Scientist: The target is a DUF427 domain-containing protein from Polyporales: MTVGINQHSAPDAVAFFWHNIMVKVSLSGTVLADSDDTITVEGNHYFPPDAVNAAALTPSTTHTTCPYKGVASYYNATLNGKTVVNDVAWYYPEPKEAANAIGGYVAFYKSKVDIDE

The starting antibody Fv is: VH: DVQLQESGPSLVKPSQTLSLTCSVTGDSITRGSWSWIRKFPGNRLEYMGFVFSDGTPVYNPSLKSRISITRDTSKNQYYLDLNSVTTEDTATYYCANRRTDYWGQGTLVTVSA VL: DIVLTQSPATLSVTPGNSVSLSCRASQSINIFLHWYQQKSHESPRLLIKYASTLESGIPSRFSGSGSGTDFTLSINSVETEDFGMYFCQQAQEQIRTFGGGTKLEIK

A model of the two together, with the target as the first chain:
Amino acid sequence: MTVGINQHSAPDAVAFFWHNIMVKVSLSGTVLADSDDTITVEGNHYFPPDAVNAAALTPSTTHTTCPYKGVASYYNATLNGKTVVNDVAWYYPEPKEAANAIGGYVAFYKSKVDIDE
Amino acid sequence: DVQLQESGPSLVKPSQTLSLTCSVTGDSITRGSWSWIRKFPGNRLEYMGFVFSDGTPVYNPSLKSRISITRDTSKNQYYLDLNSVTTEDTATYYCANRRTDYWGQGTLVTVSA
Amino acid sequence: DIVLTQSPATLSVTPGNSVSLSCRASQSINIFLHWYQQKSHESPRLLIKYASTLESGIPSRFSGSGSGTDFTLSINSVETEDFGMYFCQQAQEQIRTFGGGTKLEIK
Repeated sequence: MTVGINQHSAPDAVAFFWHNIMVKVSLSGTVLADSDDTITVEGNHYFPPDAVNAAALTPSTTHTTCPYKGVASYYNATLNGKTVVNDVAWYYPEPKEAANAIGGYVAFYKSKVDIDE
Repeated sequence: DVQLQESGPSLVKPSQTLSLTCSVTGDSITRGSWSWIRKFPGNRLEYMGFVFSDGTPVYNPSLKSRISITRDTSKNQYYLDLNSVTTEDTATYYCANRRTDYWGQGTLVTVSA
Repeated sequence: DIVLTQSPATLSVTPGNSVSLSCRASQSINIFLHWYQQKSHESPRLLIKYASTLESGIPSRFSGSGSGTDFTLSINSVETEDFGMYFCQQAQEQIRTFGGGTKLEIK
């Protein structure tokens, strides 16, 4: 595991952990993402965008703002053409400098999905 | 170490189905995601598609009606089927993991009458 | 589709000199750009991942830079073993695409 620390104006450093073990996210037996090239930030696995099952995720209208990472965009989980979980995942398309390393990576709410590692 | 090896015919006639096997050693195919890539004469590379670790396939839209990627976990093998081939499908075919950091040695498939 | 345009198509260099290879994407792909080398009769070999991260076992004379749409692979002090084809690959989307390649050849 490689540790990266990105420190700007915040008193607490945002720690980045590069993970080379396969991490899989699933929902109701459907893979939402799998990769052995994830970054862990604040306990969340961030997946490169090409590792995400685009057929199972649709854009949400939800946006939130993190003062250190920027504006998060969200995905809903869509299985068999139906939305089954709202706001299952998030990503930072235009991160602030502190979060450049995870720009475009996708993370999933642990409470809404099954994560195996 | 993970190793990948392509096998299958080197010559296929137009309109037939091109069928290739990738044999994976050194890890279970259920622990990874696996892809097929081809290289045409003239050095153009095309990522054909892959399967997620549960076998769910994702295909290049340019091939969607013709391509199938499947696997047999008991043999630790995954497969490429490409239907209705033409001479334009002549290429060297590679199996690789999804991230393309491990590649097989490649196998030349010629489509000719 | 994301199109990657590599230039030049062919680059002739005397060993010991340095070179830069260009890859330009038709739309932003952030840092999701990888570089491969392919020598005759060999499979492609990953050199650089995520625009600038050197793959383990790759000589430090290789480096990558860029983000968004413009990317560069640099080889400092080219060695005879470096001649061959170089491809960029985008990984912004599930179905990756490759550039058309740059042939690096001896001058």

Colleague: All structures and binding outcomes here are computed predictions, not measurements.

Scientist: Numbering each chain sequentially, with target residues unprefixed, round one mutates heavy-chain H:phenylalanine 52 to tryptophan and light-chain L:asparagine 30 to tyrosine. H:Phe52 rests against Val31, Asp34 and Asn53, while L:Asn30 grazes Pro93, Gly103 and Gly104. What happens?

Colleague: Predicted affinity increases, and this becomes the parent sequence. H:Trp52 additionally reaches Ala51 and Val52. L:Tyr30 settles against the residues asparagine only grazed and hydrogen-bonds to the Pro93 backbone. Larger rings probably cover these surfaces better, though neither mutation is tested alone.

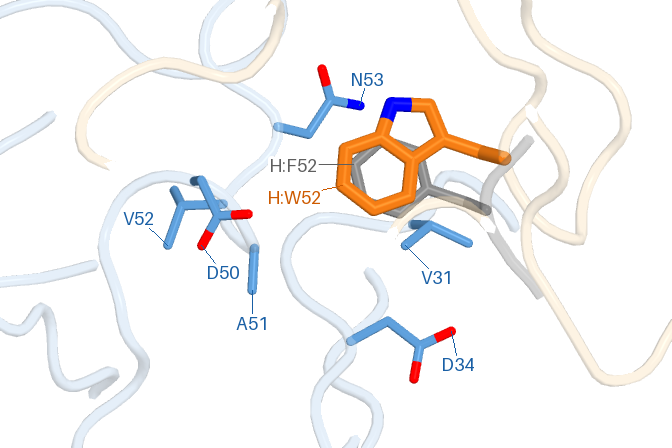
H:phenylalanine 52 to tryptophan near Val31, Asp34 and Asn53, with the old side chain gray, the new orange and target residues blue. These views use one predicted model apiece and draw its polar contacts as dashes; some don't hold up in repeat predictions, and the text doesn't count them.

Scientist: Round two changes L:alanine 91 to glycine. The alanine sits against Asp50.

Colleague: Predicted affinity holds about level, so the parent sequence stays. Glycine only brushes Pro49 and Asp50, suggesting the methyl contact matters little.

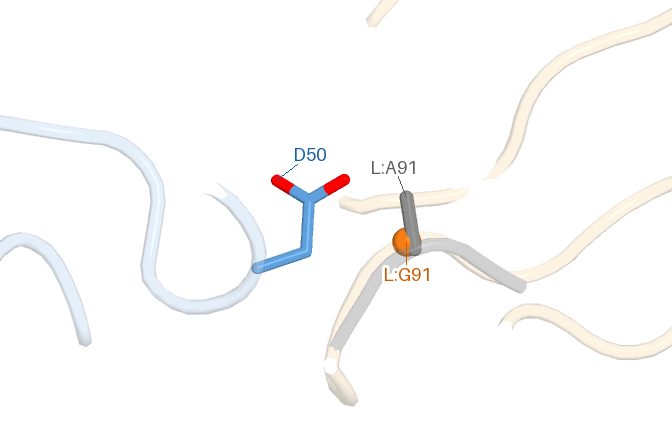
L:alanine 91 to glycine beside Asp50.

Scientist: Round three combines L:tyrosine 30 to asparagine, L:glutamine 92 to lysine and L:glutamate 93 to glutamine. The tyrosine covers Pro93, Gly103 and Gly104; the others lightly touch Asp50.

Colleague: Predicted affinity decreases, and the mutations are dropped. L:Asn30 merely skims Gly103, while the other two remain peripheral. Losing the tyrosine's packing and hydrogen bond is a plausible cause.

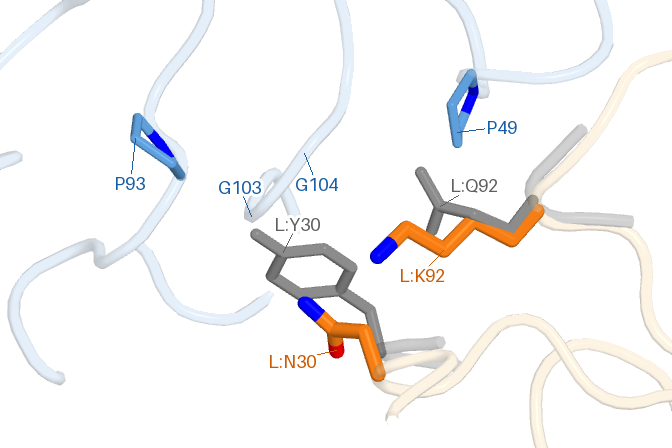
L:tyrosine 30 to asparagine and L:glutamine 92 to lysine near Pro49, Pro93 and Gly103.

Scientist: What about L:tyrosine 50 to phenylalanine in round four? The tyrosine lies against Asp37 and Pro48, hydrogen-bonding to Asp37.

Colleague: That increases predicted affinity and joins the parent sequence. Phenylalanine keeps the packing without the hydrogen bond. The contacts don't explain the gain, though the hydroxyl may cost more to strip of water than its bond repays.

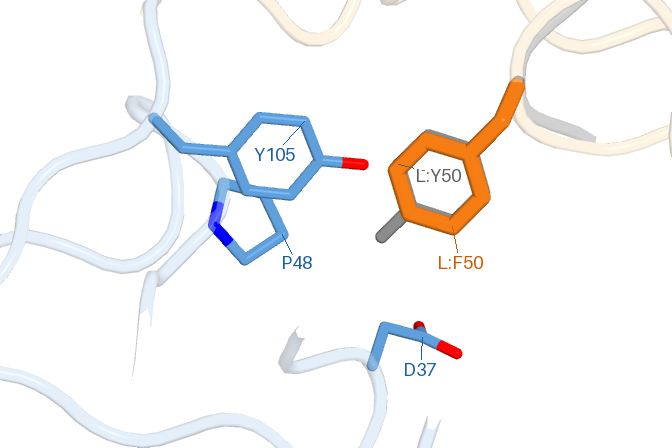
L:tyrosine 50 to phenylalanine beside Asp37, Pro48 and Tyr105.

Scientist: Round five takes H:serine 53 to proline and H:aspartate 54 to tyrosine. The serine grazes Lys24, Val31 and Asp34; the aspartate contacts Val31 and hydrogen-bonds to its backbone.

Colleague: Predicted affinity decreases sharply, so neither is kept. The antibody docks differently, with H:Pro53 against Pro49 and Asp50, and H:Tyr54 against Pro49. A stiffer, bulkier loop may no longer fit beside Val31.

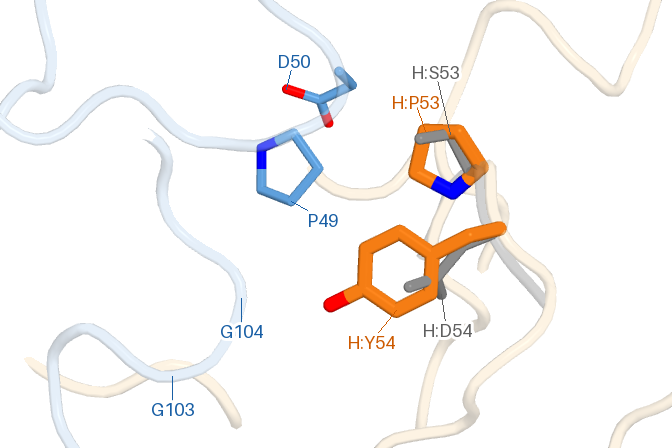
H:serine 53 to proline and H:aspartate 54 to tyrosine near Pro49 and Asp50, with the parent laid onto the variant's pose.

Scientist: Round six has H:tryptophan 52 to serine, L:phenylalanine 32 to valine and L:phenylalanine 50 to tyrosine. H:Trp52 spans the Val31 and Asn53 patch, L:Phe32 meets Pro48, Pro49, Gly104 and Tyr105, and L:Phe50 meets Asp37 and Pro48.

Colleague: There is a large decrease in predicted affinity, and the parent sequence stands. No reliable binding arrangement emerges. Shrinking two aromatic residues probably removes too much packing surface.

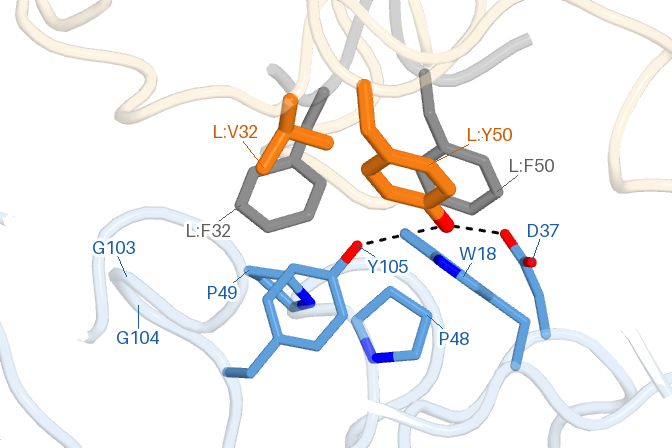
L:phenylalanine 50 to tyrosine and L:phenylalanine 32 to valine near Asp37, Pro48 and Tyr105.

Scientist: Round seven changes L:phenylalanine 32 to proline, L:phenylalanine 50 to methionine and L:glutamate 93 to proline. Both rings contact Pro48; the glutamate hardly reaches Asp50.

Colleague: Predicted affinity decreases steeply, and all are discarded. The new contacts are uncertain, but flat packing surfaces disappear, and the prolines could distort their loops.

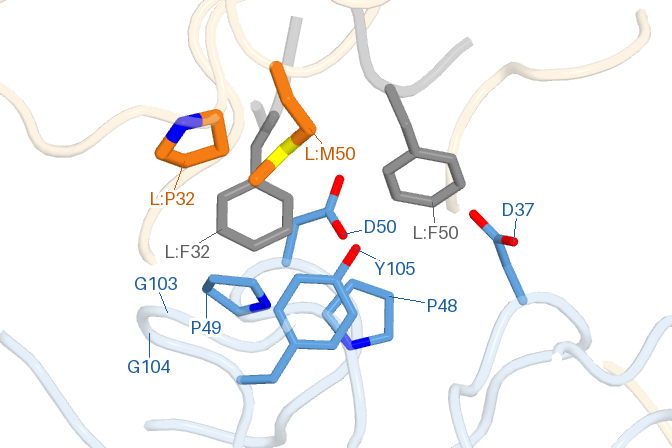
L:phenylalanine 32 to proline and L:phenylalanine 50 to methionine near Asp37, Pro48 and Pro49.

Scientist: In round eight, it's H:tryptophan 52 to methionine, H:arginine 99 to asparagine and L:lysine 49 to threonine. The tryptophan covers the Val31 patch, H:Arg99 forms salt bridges with Asp36 and Asp37, and framework L:Lys49 pairs with Asp37.

Colleague: Predicted affinity decreases greatly, so nothing carries forward. The antibody cannot be placed with confidence. Neutral replacements likely leave those aspartates without charge partners, and methionine lacks tryptophan's broad face.

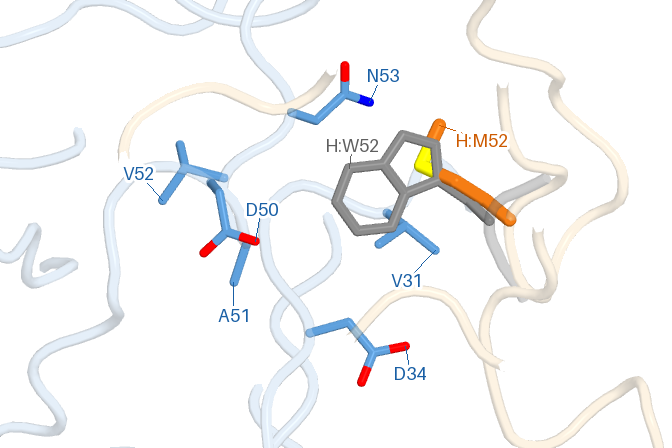
H:tryptophan 52 to methionine near Val31, Asp34 and Asn53, with the variant laid onto the parent's pose.

Scientist: Round nine pairs L:tyrosine 30 to leucine with L:glutamine 94 to histidine. The tyrosine hydrogen-bonds to the backbone of Pro93, the glutamine to those of Val52 and Ala54.

Colleague: The pair strongly decreases predicted affinity and is set aside. The docking is unresolved. Leucine's side chain cannot hydrogen-bond, and histidine may not reproduce glutamine's reach.

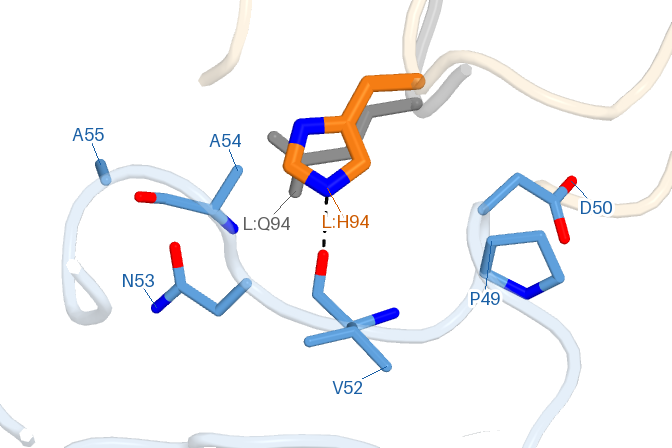
L:glutamine 94 to histidine near Val52, Asn53 and Ala54.

Scientist: Round ten brings H:aspartate 54 to tyrosine and H:arginine 98 to aspartate. H:Asp54 bonds to the Val31 backbone. H:Arg98 salt-bridges Asp50 and bonds to the Asp34 and Asp50 backbones.

Colleague: Predicted affinity decreases heavily, leaving the parent sequence unchanged. There is no dependable structure, but a negative charge among target aspartates would be expected to repel them. The tyrosine may contribute too.

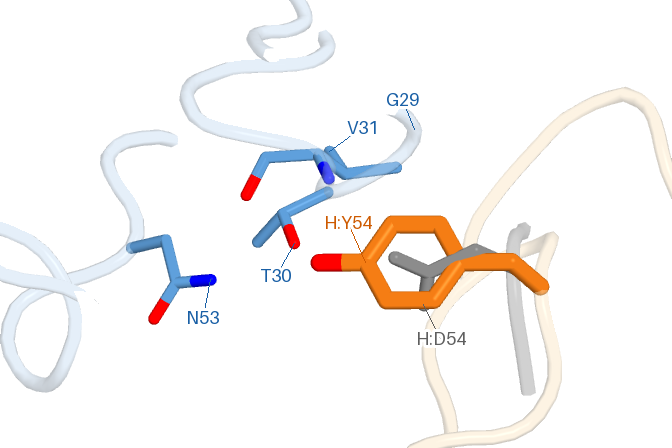
H:aspartate 54 to tyrosine near Thr30 and Val31, with the variant laid onto the parent's pose.

Scientist: And round eleven, L:isoleucine 95 to proline? The isoleucine has no consistent target contact.

Colleague: Predicted affinity is essentially unchanged, and the mutation isn't retained. Proline makes no lasting contact either, and the loop seems to tolerate it.

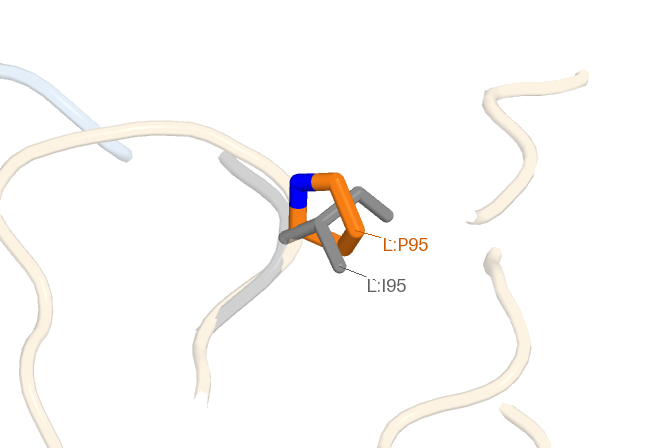
L:isoleucine 95 to proline, with no target residue close enough to draw.

Scientist: Round twelve combines H:serine 33 to glutamine, L:alanine 91 to glycine and L:isoleucine 95 to proline. In this parent, the serine hydrogen-bonds to Asp34, the alanine touches Asp50, and the isoleucine has no regular partner.

Colleague: Predicted affinity increases, and all three enter the parent sequence. H:Gln33 bonds to the Asp34 backbone, and L:Gly91 bonds backbone to backbone with Asp50. Nearby, H:Ser53 gains a bond to Asp34 and L:Ile31 meets Tyr105, while H:Arg98 loses its backbone bonds. Each light-chain mutation is neutral alone, so glutamine's longer reach or the combination may be responsible.

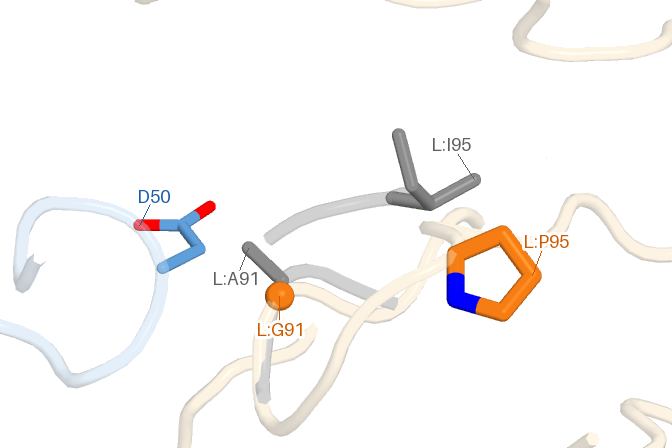
L:alanine 91 to glycine and L:isoleucine 95 to proline, shown with Asp50.

Scientist: Round thirteen has H:aspartate 54 to tyrosine, L:tyrosine 30 to asparagine and L:lysine 49 to aspartate. Their partners include Val31, Pro93 and Asp37, respectively.

Colleague: A large decrease in predicted affinity rules these out, and no trustworthy placement emerges. L:Asp49 probably repels Asp37, while the other mutations may cost backbone hydrogen bonds.

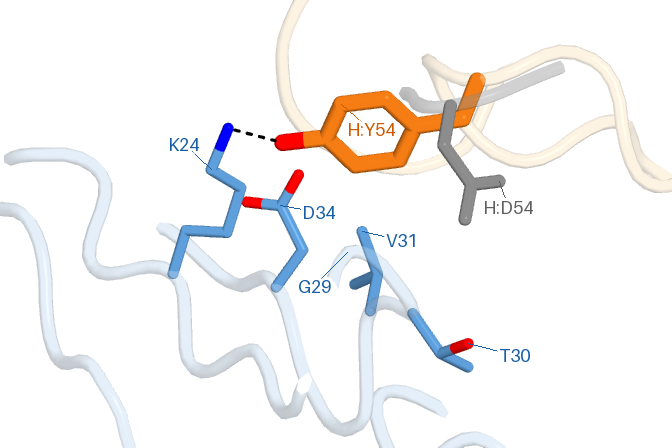
H:aspartate 54 to tyrosine near Lys24, Val31 and Asp34.

Scientist: Round fourteen takes H:tryptophan 52 to valine, L:phenylalanine 32 to isoleucine and L:phenylalanine 50 to asparagine. Those rings cover the patches around Val31 and Pro48.

Colleague: Predicted affinity decreases markedly, and the parent sequence stays. H:Val52 packs only against Val31, L:Ile32 keeps Pro49 and Tyr105 but loses Pro48 and Gly104, and L:Asn50 hydrogen-bonds to Tyr105. Smaller side chains apparently cannot match the rings' coverage.

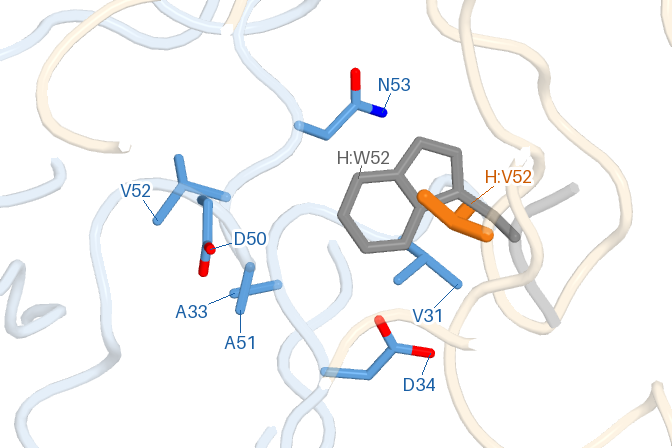
H:tryptophan 52 to valine near Val31, Asp34 and Asn53.

Scientist: Round fifteen changes H:serine 53 to arginine, L:phenylalanine 32 to arginine and L:arginine 96 to lysine. The serine bonds to Asp34, the ring sits on the Pro48 patch, and L:Arg96 grips Asp50 by salt bridge and backbone hydrogen bond.

Colleague: Together they sharply decrease predicted affinity and aren't adopted. With the binding geometry uncertain, possible causes include crowding from the new arginines and lysine's lack of arginine's forked hydrogen-bonding tip.

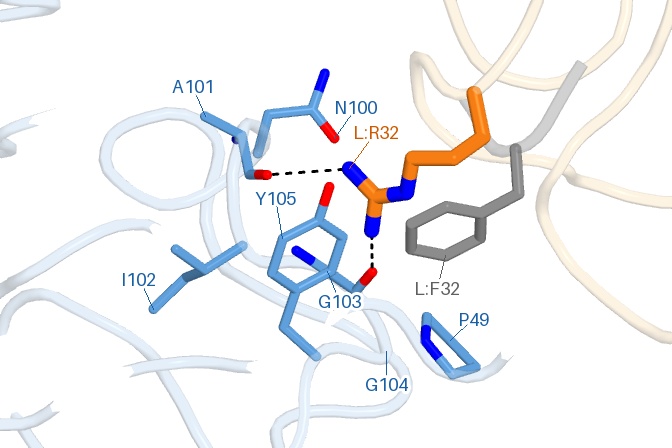
L:phenylalanine 32 to arginine near Pro49, Gly104 and Tyr105.

Scientist: Round sixteen is L:phenylalanine 32 to arginine alone, replacing the ring against Pro48, Pro49, Gly104 and Tyr105.

Colleague: Predicted affinity decreases greatly, with no credible docking, so phenylalanine stays. This mutation is damaging by itself, probably because it puts a flexible, charged group on a largely nonpolar patch.

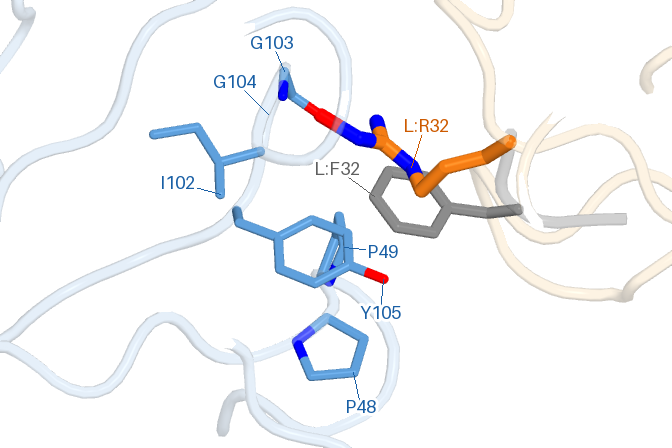
L:phenylalanine 32 to arginine beside Pro48, Pro49 and Tyr105.

Scientist: Round seventeen pairs H:aspartate 101 to histidine with L:glutamine 92 to lysine. The aspartate has no persistent target contact, and the glutamine skims Pro49.

Colleague: Predicted affinity barely moves, and neither is kept. L:Ile31 loses its Tyr105 contact, but both new residues remain as peripheral as the old, which likely explains the indifference.

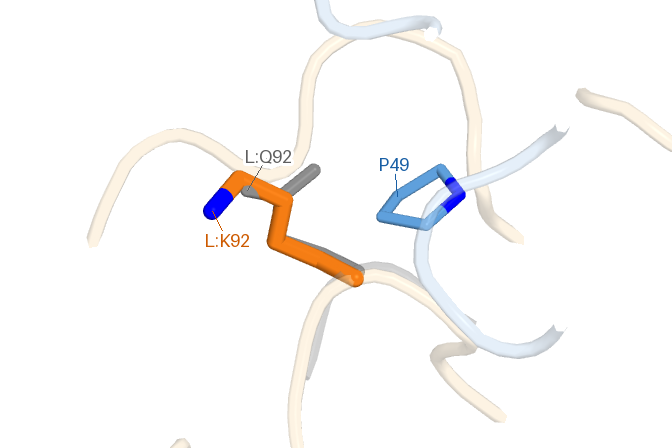
L:glutamine 92 to lysine beside Pro49.

Scientist: Which design is best overall?

Colleague: The parent sequence from round twelve, with predicted affinity far above the start: VH: DVQLQESGPSLVKPSQTLSLTCSVTGDSITRGQWSWIRKFPGNRLEYMGFVWSDGTPVYNPSLKSRISITRDTSKNQYYLDLNSVTTEDTATYYCANRRTDYWGQGTLVTVSA VL: DIVLTQSPATLSVTPGNSVSLSCRASQSIYIFLHWYQQKSHESPRLLIKFASTLESGIPSRFSGSGSGTDFTLSINSVETEDFGMYFCQQGQEQPRTFGGGTKLEIK

It carries H:Gln33, H:Trp52, L:Tyr30, L:Phe50, L:Gly91 and L:Pro95, and its interface is confidently modelled.

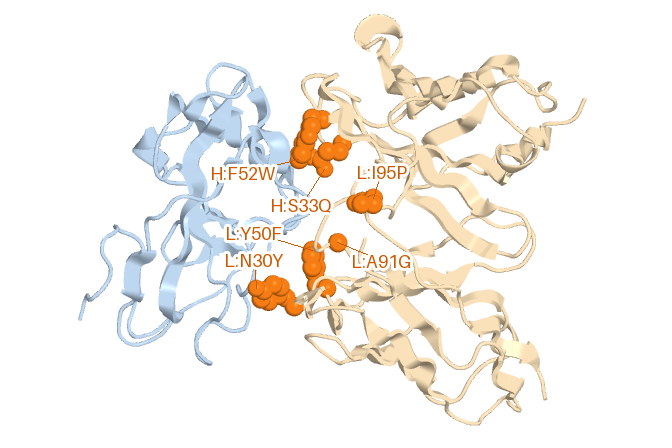
The final complex, with the target pale blue, the binder pale orange and side chains differing from the start as orange spheres.

Scientist: What does this target want from a binder?

Colleague: The predictions favor aromatic packing: H:Trp52 across Val31 and Ala51 to Asn53, L:Tyr30 on Pro93, and L:Phe32 and L:Phe50 around Pro48, the latter preferred over tyrosine. They favor positive charges at the aspartates, with H:Arg98 and H:Arg99 now both facing Asp36 and Asp37, L:Lys49 at Asp37, and L:Arg96 at Asp50. H:Gln33, H:Asp54 and L:Gly91 add hydrogen bonds to the target's backbone.

The clearest thing to avoid is arginine in place of L:Phe32. The predictions also disfavor shrinking the rings, removing or reversing those positive charges, and replacing H:Asp54 with tyrosine, although that evidence comes from combined mutations.